# Mutating a minibinder against a DUF2267 domain-containing protein

The target was a DUF2267 domain-containing protein from a Verrucomicrobiota bacterium.

Target sequence: MSMSEQGLETIESTTQKTHEWIARIAEALHMEKRDAWKSLRAVLQTLRERLPLDLAVHLGAQLPMLIRGLYYEGWEPSKVPIKMSREEFLAVVQSRVIANRVIDPEETVQAVLVVIADHIGGGELEKVMHSLPKDMQSLVPATASVP

Starting binder sequence: MFSRELKELYKALMHILKGRAIIGKAKGKKGFKLDKEERELMAFFKSFNDDDFLEEFFFFFER

Predicted complex (target, then binder):
Amino acid sequence: MSMSEQGLETIESTTQKTHEWIARIAEALHMEKRDAWKSLRAVLQTLRERLPLDLAVHLGAQLPMLIRGLYYEGWEPSKVPIKMSREEFLAVVQSRVIANRVIDPEETVQAVLVVIADHIGGGELEKVMHSLPKDMQSLVPATASVP
Amino acid sequence: MFSRELKELYKALMHILKGRAIIGKAKGKKGFKLDKEERELMAFFKSFNDDDFLEEFFFFFER
Repeated sequence: MSMSEQGLETIESTTQKTHEWIARIAEALHMEKRDAWKSLRAVLQTLRERLPLDLAVHLGAQLPMLIRGLYYEGWEPSKVPIKMSREEFLAVVQSRVIANRVIDPEETVQAVLVVIADHIGGGELEKVMHSLPKDMQSLVPATASVP
Repeated sequence: MFSRELKELYKALMHILKGRAIIGKAKGKKGFKLDKEERELMAFFKSFNDDDFLEEFFFFFER
């Protein structure tokens, strides 16, 4: 298989995975897919700022390509990690989601984290989140729920 | 064909490469190494045989 043909297969795969992630988030939060995309962006970009840089890079490497691009957009790694309490983290997420309705930032973060945990598997999200204070770790559901 | 999806995926790749270059510069580490998926997409976009596209791409990456 040529490199061009492998690239096309990669495009199809990451596009399908992205649609699946967005659909799951939209369903869980009862919102349009456009708002689910914004929610995914808000959670990921806040998380990259909170995590130690090496772990933020490790998490990013496990994301589908379109979502990875979202994760890297506008990243200023020299300014991270930014220390945030659980409440500060949620407030930043809330400020970054511009939707037609008021959002619950905790529900939003949890819905996104469930989808991430299910996709990357192997307890990888829990390993990344272990670097954070225990009250932040509680944002990851004790068991991954089916979306 | 995949015009909209291709444009979004091209933009995603550019964000990733730019971010990795910034990380490599800030950390003094290899931030430029592409993984397999990124190399496959790079090869796909190079198959468009568009010199302006390639020059813009490498300008973002090589700085």

All structures and outcomes here were predicted computationally, and none was tested in the laboratory.

## Trial 1: Ala26Leu

Ala26, in the binder's first helix, had no consistent contact with the target. Replacing it with leucine was computed to be favorable, and the mutation was kept. Leu26 rested against the target's Pro77 and Ser78, so the longer nonpolar side chain probably covered surface that alanine's methyl group could not reach.

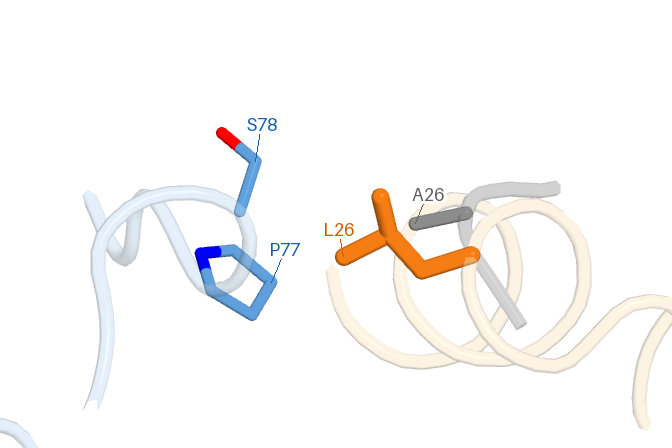
Ala26Leu is shown with the old side chain in gray, the new one in orange, and the target's Pro77 and Ser78 in blue. Dashes in these pictures mark polar contacts in a single prediction; a bond that most other predictions lack is treated as absent in the text.

## Trial 2: Leu9Val and Gly19Ala

In the first helix, Leu9 lay against the target's Ile11, Thr14 and Leu66, while Gly19 only grazed its Tyr72. The double mutant was predicted to bind better and became the best design so far.

Val9 sat among the target's Ile11, Met65 and Leu66, and Ala19 made fuller contact with Tyr72. The binder's Ala12 and Leu13 also reached Met65, although some contacts elsewhere were lost. Valine may have fitted this hydrophobic patch more neatly, and alanine may have steadied the helix while covering the aromatic ring. Neither mutation could be credited alone.

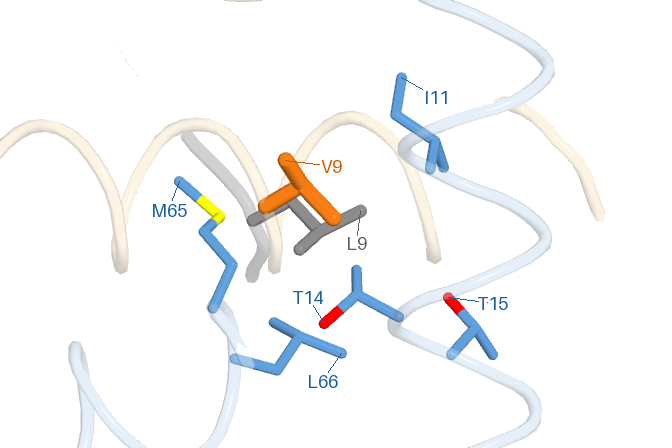
Leu9Val is shown with the target's Ile11, Thr14, Thr15, Met65 and Leu66.

## Trial 3: Ala12Glu and Ile16Gly

Midway along the first helix, Ala12 touched the target's Met65 and Leu66, and Ile16 its Met65, Arg68, Gly69 and Tyr72. Together the mutations were computed to be strongly unfavorable, and they were discarded.

The binder could no longer be placed reliably, leaving no new contacts to interpret. Plausible causes included a charge pressed against hydrophobic surface and a flexible glycine weakening the helix.

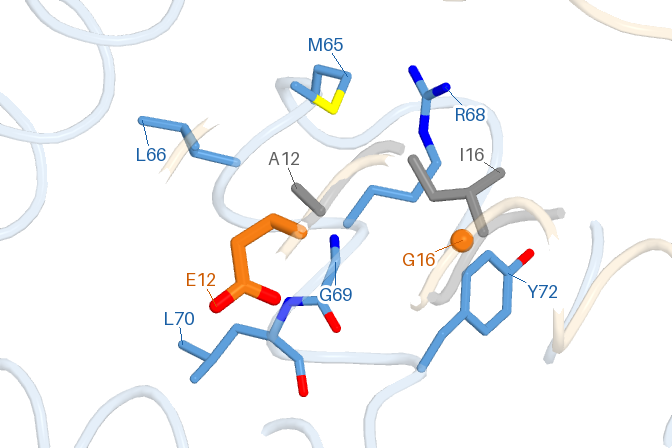
Ala12Glu and Ile16Gly appear with the target's Met65, Leu66, Arg68, Gly69 and Tyr72.

## Trial 4: Glu5Asp and Glu8Gln

Early in the first helix, Glu5 contacted the target's Thr15 and Glu8 brushed its Leu66. Shortening one acid and neutralizing the other left predicted binding about the same, and neither change was kept. Asp5 and Gln8 made the same contacts as before, suggesting that these positions were undemanding.

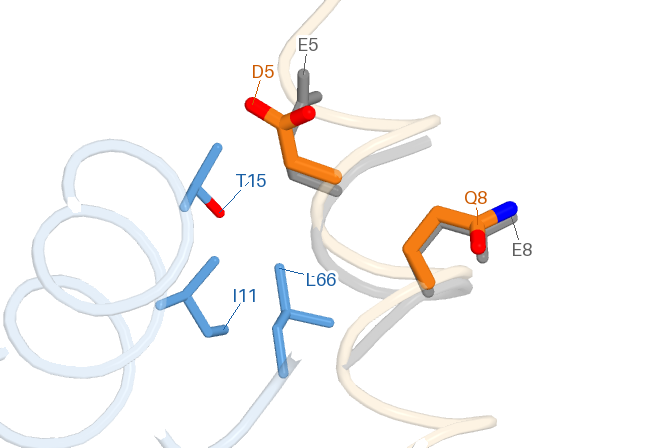
Glu5Asp and Glu8Gln appear with the target's Ile11, Thr15 and Leu66.

## Trial 5: Glu8Lys and Ile22Arg

Glu8 lay at the fringe of the target's Leu66, while Ile22, farther along the same helix, leaned on its Pro77. Making both positions positive was computed to be neutral, so the best design so far stood.

Lys8 remained peripheral. Arg22 retained the proline contact, hydrogen-bonded to the backbone of the target's Trp75 and formed a salt bridge with its Glu76. Such bonds compete with water, which may explain why they brought no net gain.

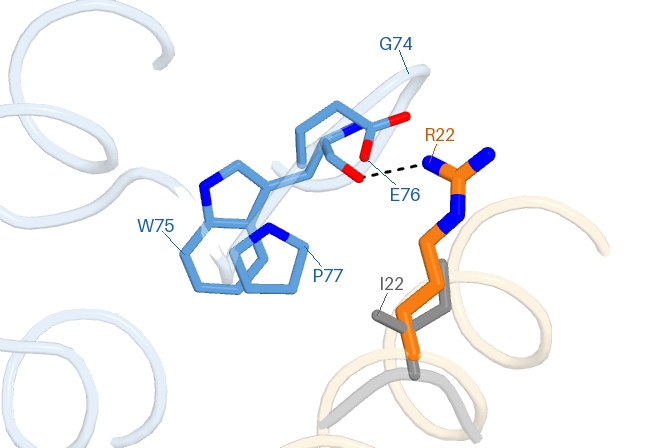
Ile22Arg is shown beside the target's Trp75, Glu76 and Pro77.

## Trial 6: Val9Gln

The binder's Val9, nestled among the target's Ile11, Met65 and Leu66, became glutamine. This variant was predicted to bind far worse, and valine stayed.

Gln9 still touched the target's Ile11 and Leu66, and it hydrogen-bonded to the Ile11 backbone and to Thr15. However, both it and the binder's Ala12 lost contact with Met65. The new bonds apparently could not repay the cost of putting a longer, polar side chain into a hydrophobic patch.

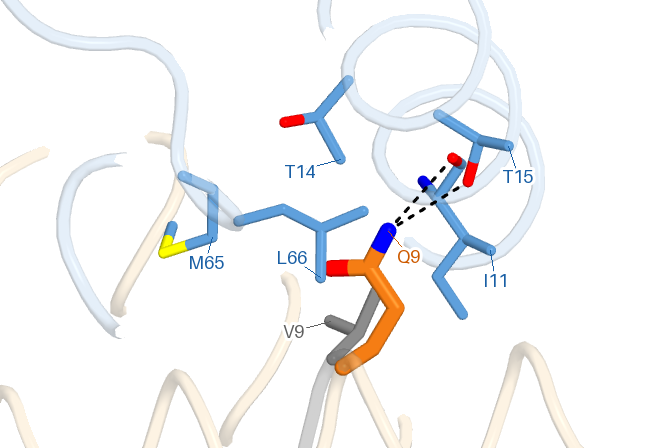
Val9Gln appears with the target's Ile11, Thr15, Met65 and Leu66.

## Trial 7: Leu6Gln

Leu6, in the first helix, made only glancing contact with the target's Ile11. Glutamine here made little difference to predicted binding and was not adopted.

The new side chain settled against Ile11. The target's Met65 lost contact with the binder's Val9, Ala12 and Leu13, while the binder's Glu38 and Glu40 gained contacts. These changes may have offset one another.

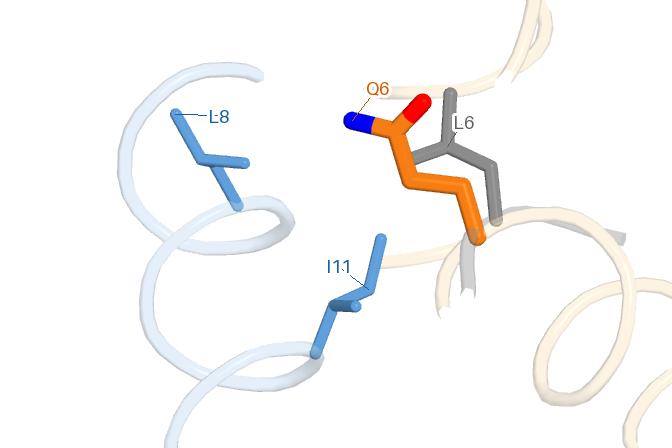
Leu6Gln is shown near the target's Leu8 and Ile11.

## Trial 8: Arg20Leu and Phe44Met

Arg20, in the first helix, sat near the target's similarly charged Arg68. Phe44, in the second, covered the target's Ser4, Gly7, Leu8 and Ile11. The pair of mutations was computed to be unfavorable and was dropped.

Leu20 found no lasting partner on the target, and Met44 touched the same residues as phenylalanine had. Removing a likely repulsion might have been expected to help, and the contacts did not clearly explain the decline or assign it to either mutation.

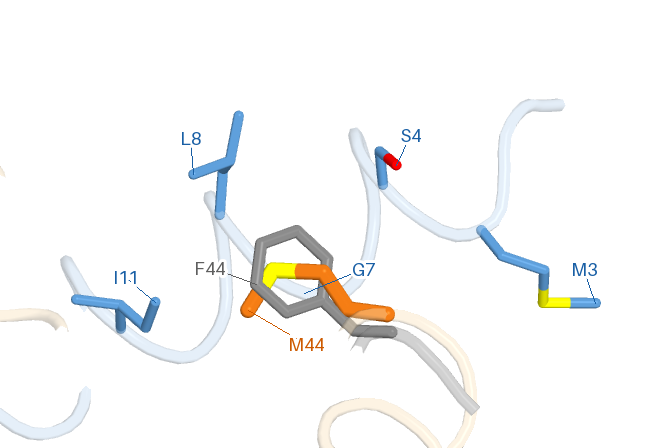
Phe44Met appears with the target's Ser4, Gly7, Leu8 and Ile11.

## Trial 9: Ile22Ala

The binder's Ile22, resting on the target's Pro77, was trimmed to alanine. Predicted binding was essentially unchanged, and isoleucine was retained. Ala22 still reached the proline, so bulk seemed unnecessary here.

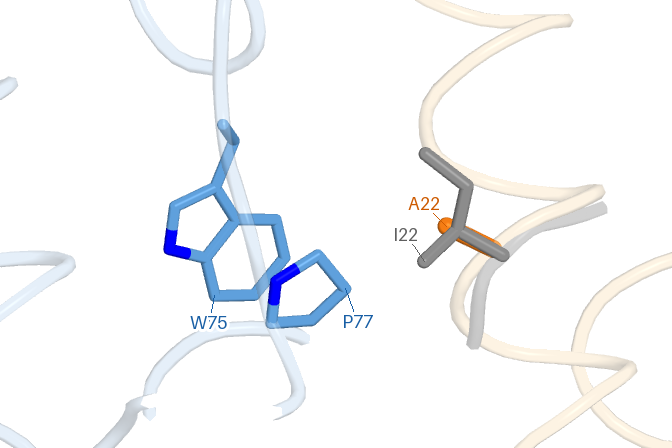
Ile22Ala is shown with the target's Trp75 and Pro77.

## Trial 10: Ala12Trp and Asp35Glu

The binder's Ala12 faced the target's Met65 and Leu66, and Asp35, in the loop between the binder's helices, formed a salt bridge with the target's Arg68. With both enlarged, the design was predicted to bind far worse and was set aside.

No dependable bound arrangement emerged. Tryptophan may have been too large for the space, or the longer acid may have disturbed the loop. Together with trial 3, this suggested that position 12 needed to stay small, although it was never mutated alone.

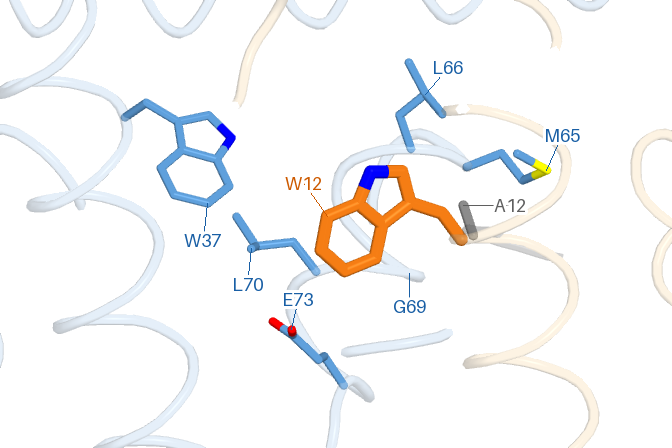
Ala12Trp appears with the target's Trp37, Met65, Leu66, Gly69 and Leu70.

## Trial 11: His15Ile and Ala43Ser

His15, in the first helix, contacted the target's Gly69 and Glu73, and Ala43, in the second, met its Met3. The computed effect was neutral, and neither mutation was carried forward.

Ile15 kept histidine's partners and added the target's Tyr72, whereas Ser43 scarcely reached Met3. A gain may have balanced a loss, or both may have mattered little.

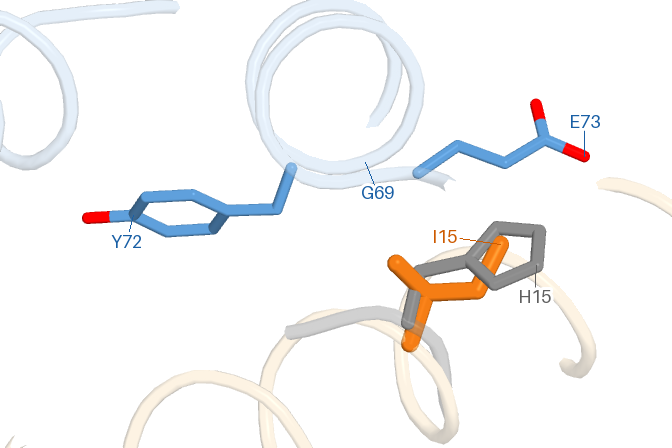
His15Ile is shown with the target's Gly69, Tyr72 and Glu73.

## Trial 12: Glu8Leu and Phe44Gln

The binder's Glu8 skimmed the target's Leu66, and Phe44 lay across the target's Ser4, Gly7, Leu8 and Ile11. The variant was predicted to bind about as well as the best design so far and did not replace it.

Leu8 of the binder stayed marginal, while Gln44 touched the target's Met3 and hydrogen-bonded to its Ser4. The binder shifted, giving up some contact with the target's Met65 and gaining some at its N-terminus. That rearrangement may have compensated for the missing ring.

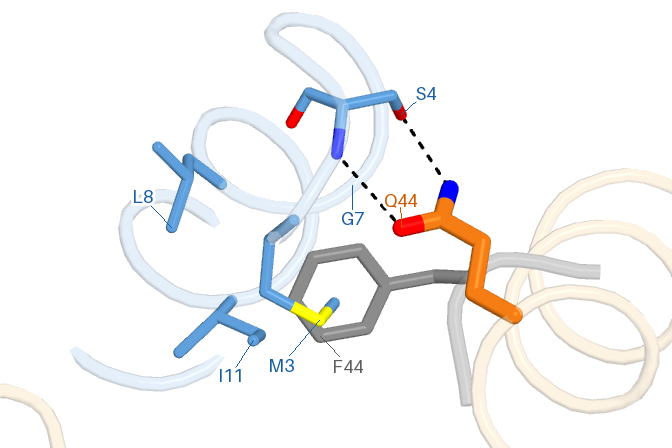
Phe44Gln appears with the target's Met3, Ser4, Gly7, Leu8 and Ile11.

## Trial 13: Leu6Trp and Glu8Val

The binder's Leu6 and Glu8 only just reached the target's Ile11 and Leu66, respectively. Their replacement was computed to be neither favorable nor unfavorable and was not kept.

Trp6 lay against the target's Leu8 and Ile11, and Val8 against its Leu66. Extra hydrophobic contact at this edge of the interface apparently added little.

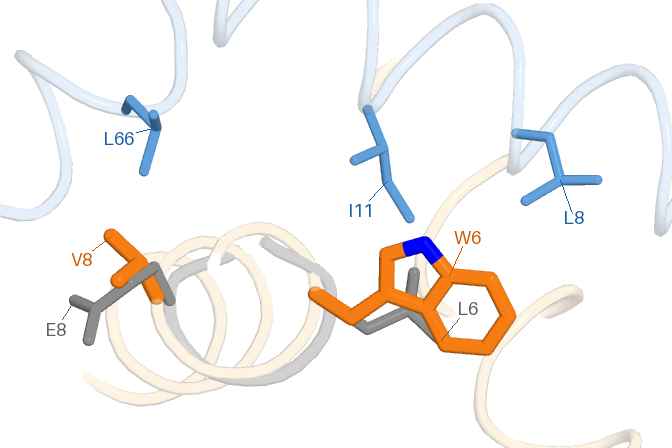
Leu6Trp and Glu8Val are shown with the target's Leu8, Ile11 and Leu66.

## Trial 14: His15Pro and Phe32Val

The binder's His15 adjoined the target's Gly69 and Glu73, while its loop residue Phe32 touched the target's Val57. This combination was computed to be highly unfavorable and was rejected.

The modelled complex was too uncertain to show new contacts. Proline lacks the backbone hydrogen needed for helical hydrogen bonding and probably distorted the first helix, though losing the loop's aromatic ring could also have contributed.

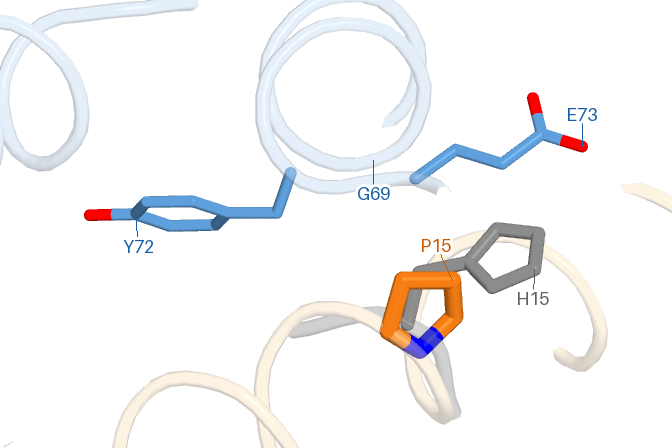
His15Pro appears beside the target's Gly69, Tyr72 and Glu73.

## Trial 15: Ile22Glu and Ile23Val

Late in the first helix, Ile22 touched the target's Pro77, and Ile23 its Val57, Trp75 and Pro77. The resulting design was predicted to bind better, and both mutations were carried forward.

Glu22 stayed against Pro77, and Val23 kept Trp75 and Pro77 but released Val57. The binder's Ala19 now reached Trp75 too. The smaller valine may have let the helix settle closer, while glutamate may have suited a partly exposed site. Position 22's earlier tolerance hinted at a role for valine, but the effects were not separated.

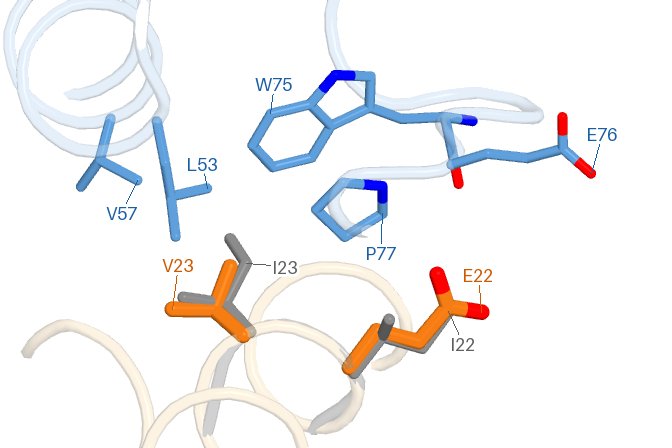
Ile22Glu and Ile23Val are shown with the target's Val57, Trp75, Glu76 and Pro77.

## Trial 16: His15Thr and Glu40Asp

His15 still met the target's Gly69 and Glu73, and Glu40, in the binder's second helix, hydrogen-bonded to the target's Thr10. Predicted binding held roughly level, so both original residues stayed.

Thr15 touched the target's Tyr72 and Glu73, while the shorter Asp40 lost the hydrogen bond. A new salt bridge from the binder's Lys11 to Glu73 may have compensated, or the lost bond may have been worth little.

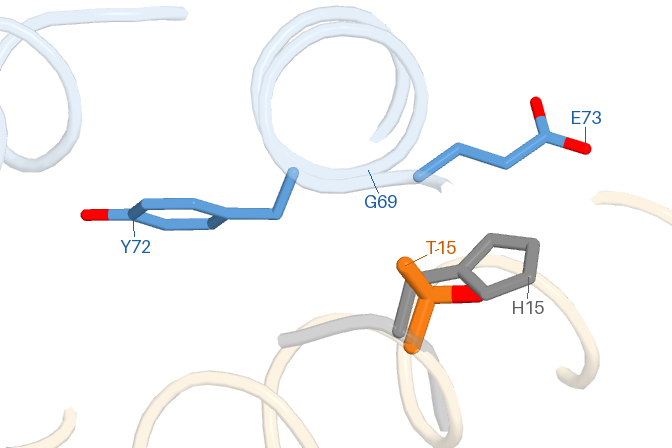
His15Thr appears with the target's Gly69, Tyr72 and Glu73.

## Trial 17: Glu40Lys

This mutation reversed the charge of the binder's Glu40, the hydrogen-bond partner of the target's Thr10. It was computed to be neutral and was not retained. Lys40 merely brushed the target's Gln6 and Thr10, suggesting that the bond was dispensable.

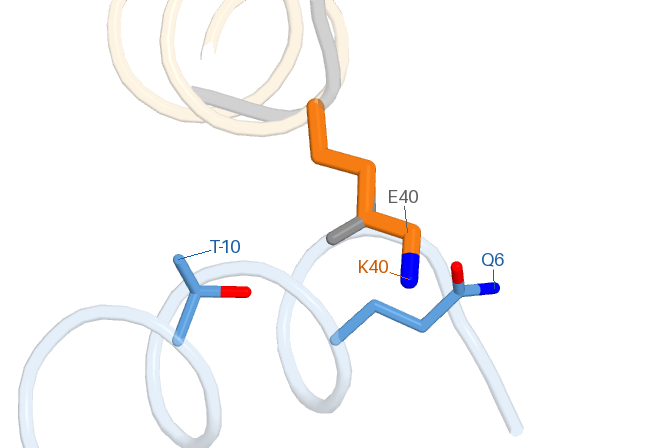
Glu40Lys is shown near the target's Gln6 and Thr10.

## Trial 18: Ile16Thr

The binder's Ile16 spanned the target's Met65, Arg68, Gly69 and Tyr72. With threonine there, the design was predicted to bind about equally well, and isoleucine remained.

Thr16 held on to Arg68 and Tyr72 only. Branched like isoleucine, it may have preserved enough of the original shape, which glycine in trial 3 could not have done.

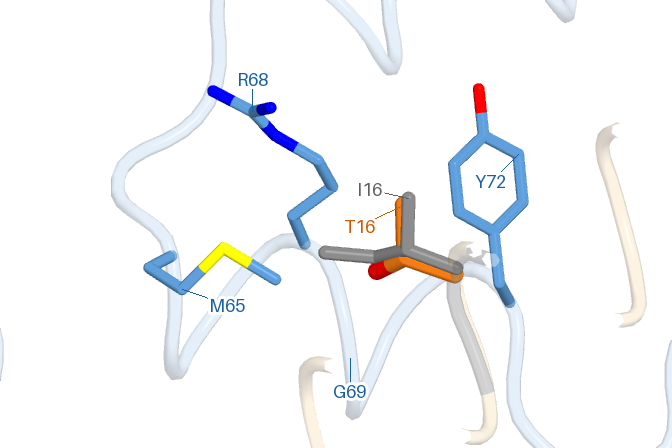
Ile16Thr appears with the target's Met65, Arg68, Gly69 and Tyr72.

## Trial 19: Val9Tyr and Ala19Phe

The binder's Val9 contacted the target's Ile11, Met65 and Leu66, and Ala19 lay against the target's Tyr72 and Trp75. Aromatic rings at both positions were computed to be strongly unfavorable and were not kept.

Tyr9 added contact with the target's Thr14 and hydrogen bonds to its Ile11 and Thr15, while Phe19 extended to its Leu53, Val57 and Pro77. Between them, however, the binder's Leu13 and Ile16 lost the target's Met65, and Ile16 also lost Gly69. One or both rings may have propped the middle of the helix away from the surface.

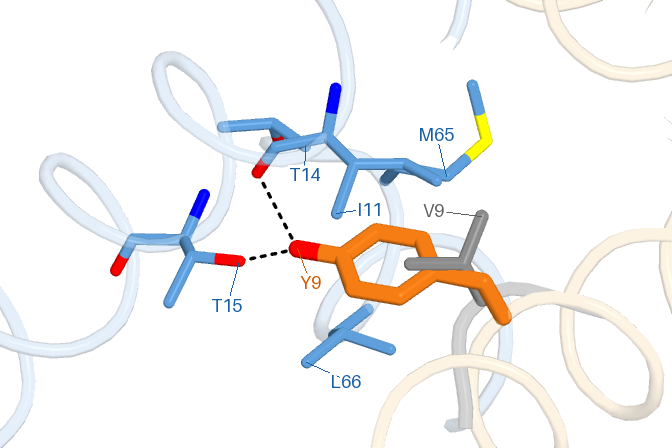
Val9Tyr is shown with the target's Ile11, Thr14, Thr15, Met65 and Leu66.

## The final design: Leu9Val, Gly19Ala, Ile22Glu, Ile23Val and Ala26Leu

The best design overall combined the mutations of trials 1, 2 and 15. It was predicted to bind far better than the starting binder, and its interface was modelled with confidence.

Final binder sequence: MFSRELKEVYKALMHILKARAEVGKLKGKKGFKLDKEERELMAFFKSFNDDDFLEEFFFFFER

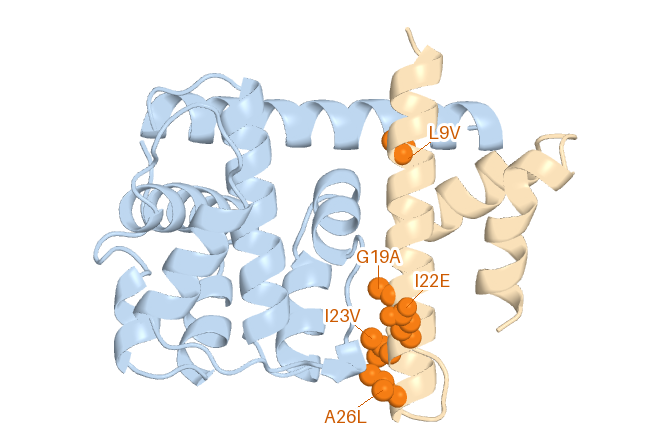
The whole final complex is shown with the target in pale blue, the binder in pale orange and the mutated side chains as orange spheres.

## What the predictions favored

The predictions favored a first helix with compact nonpolar side chains facing the target: Val9 against the target's Ile11, Met65 and Leu66, Ala12 against its Leu66, Ala19 against its Tyr72 and Trp75, and Val23 against its Trp75 and Pro77. Position 16 accepted either isoleucine or threonine. Added length clearly helped at position 26, where leucine reached the target's Pro77 and Ser78.

Beyond that helix, the binder's Phe32 covered the target's Val57 and Tyr72, the acidic Asp35 and Glu38 paired with the target's Arg68, and the hydrophobic Leu41 and Phe44 gathered around the target's Ile11. None was mutated alone, so their requirements were less certain. Binder positions 5, 6, 8, 22, 40 and 43 tolerated change, and position 15 accepted isoleucine or threonine.

The clearest thing to avoid was a longer, polar side chain at position 9. Paired mutations also argued against charge or bulk at 12, aromatic rings at 9 and 19, and proline or glycine in the middle of the first helix. Overall, the predictions appeared to reward a close nonpolar fit along an intact helix more than extra hydrogen bonds or salt bridges.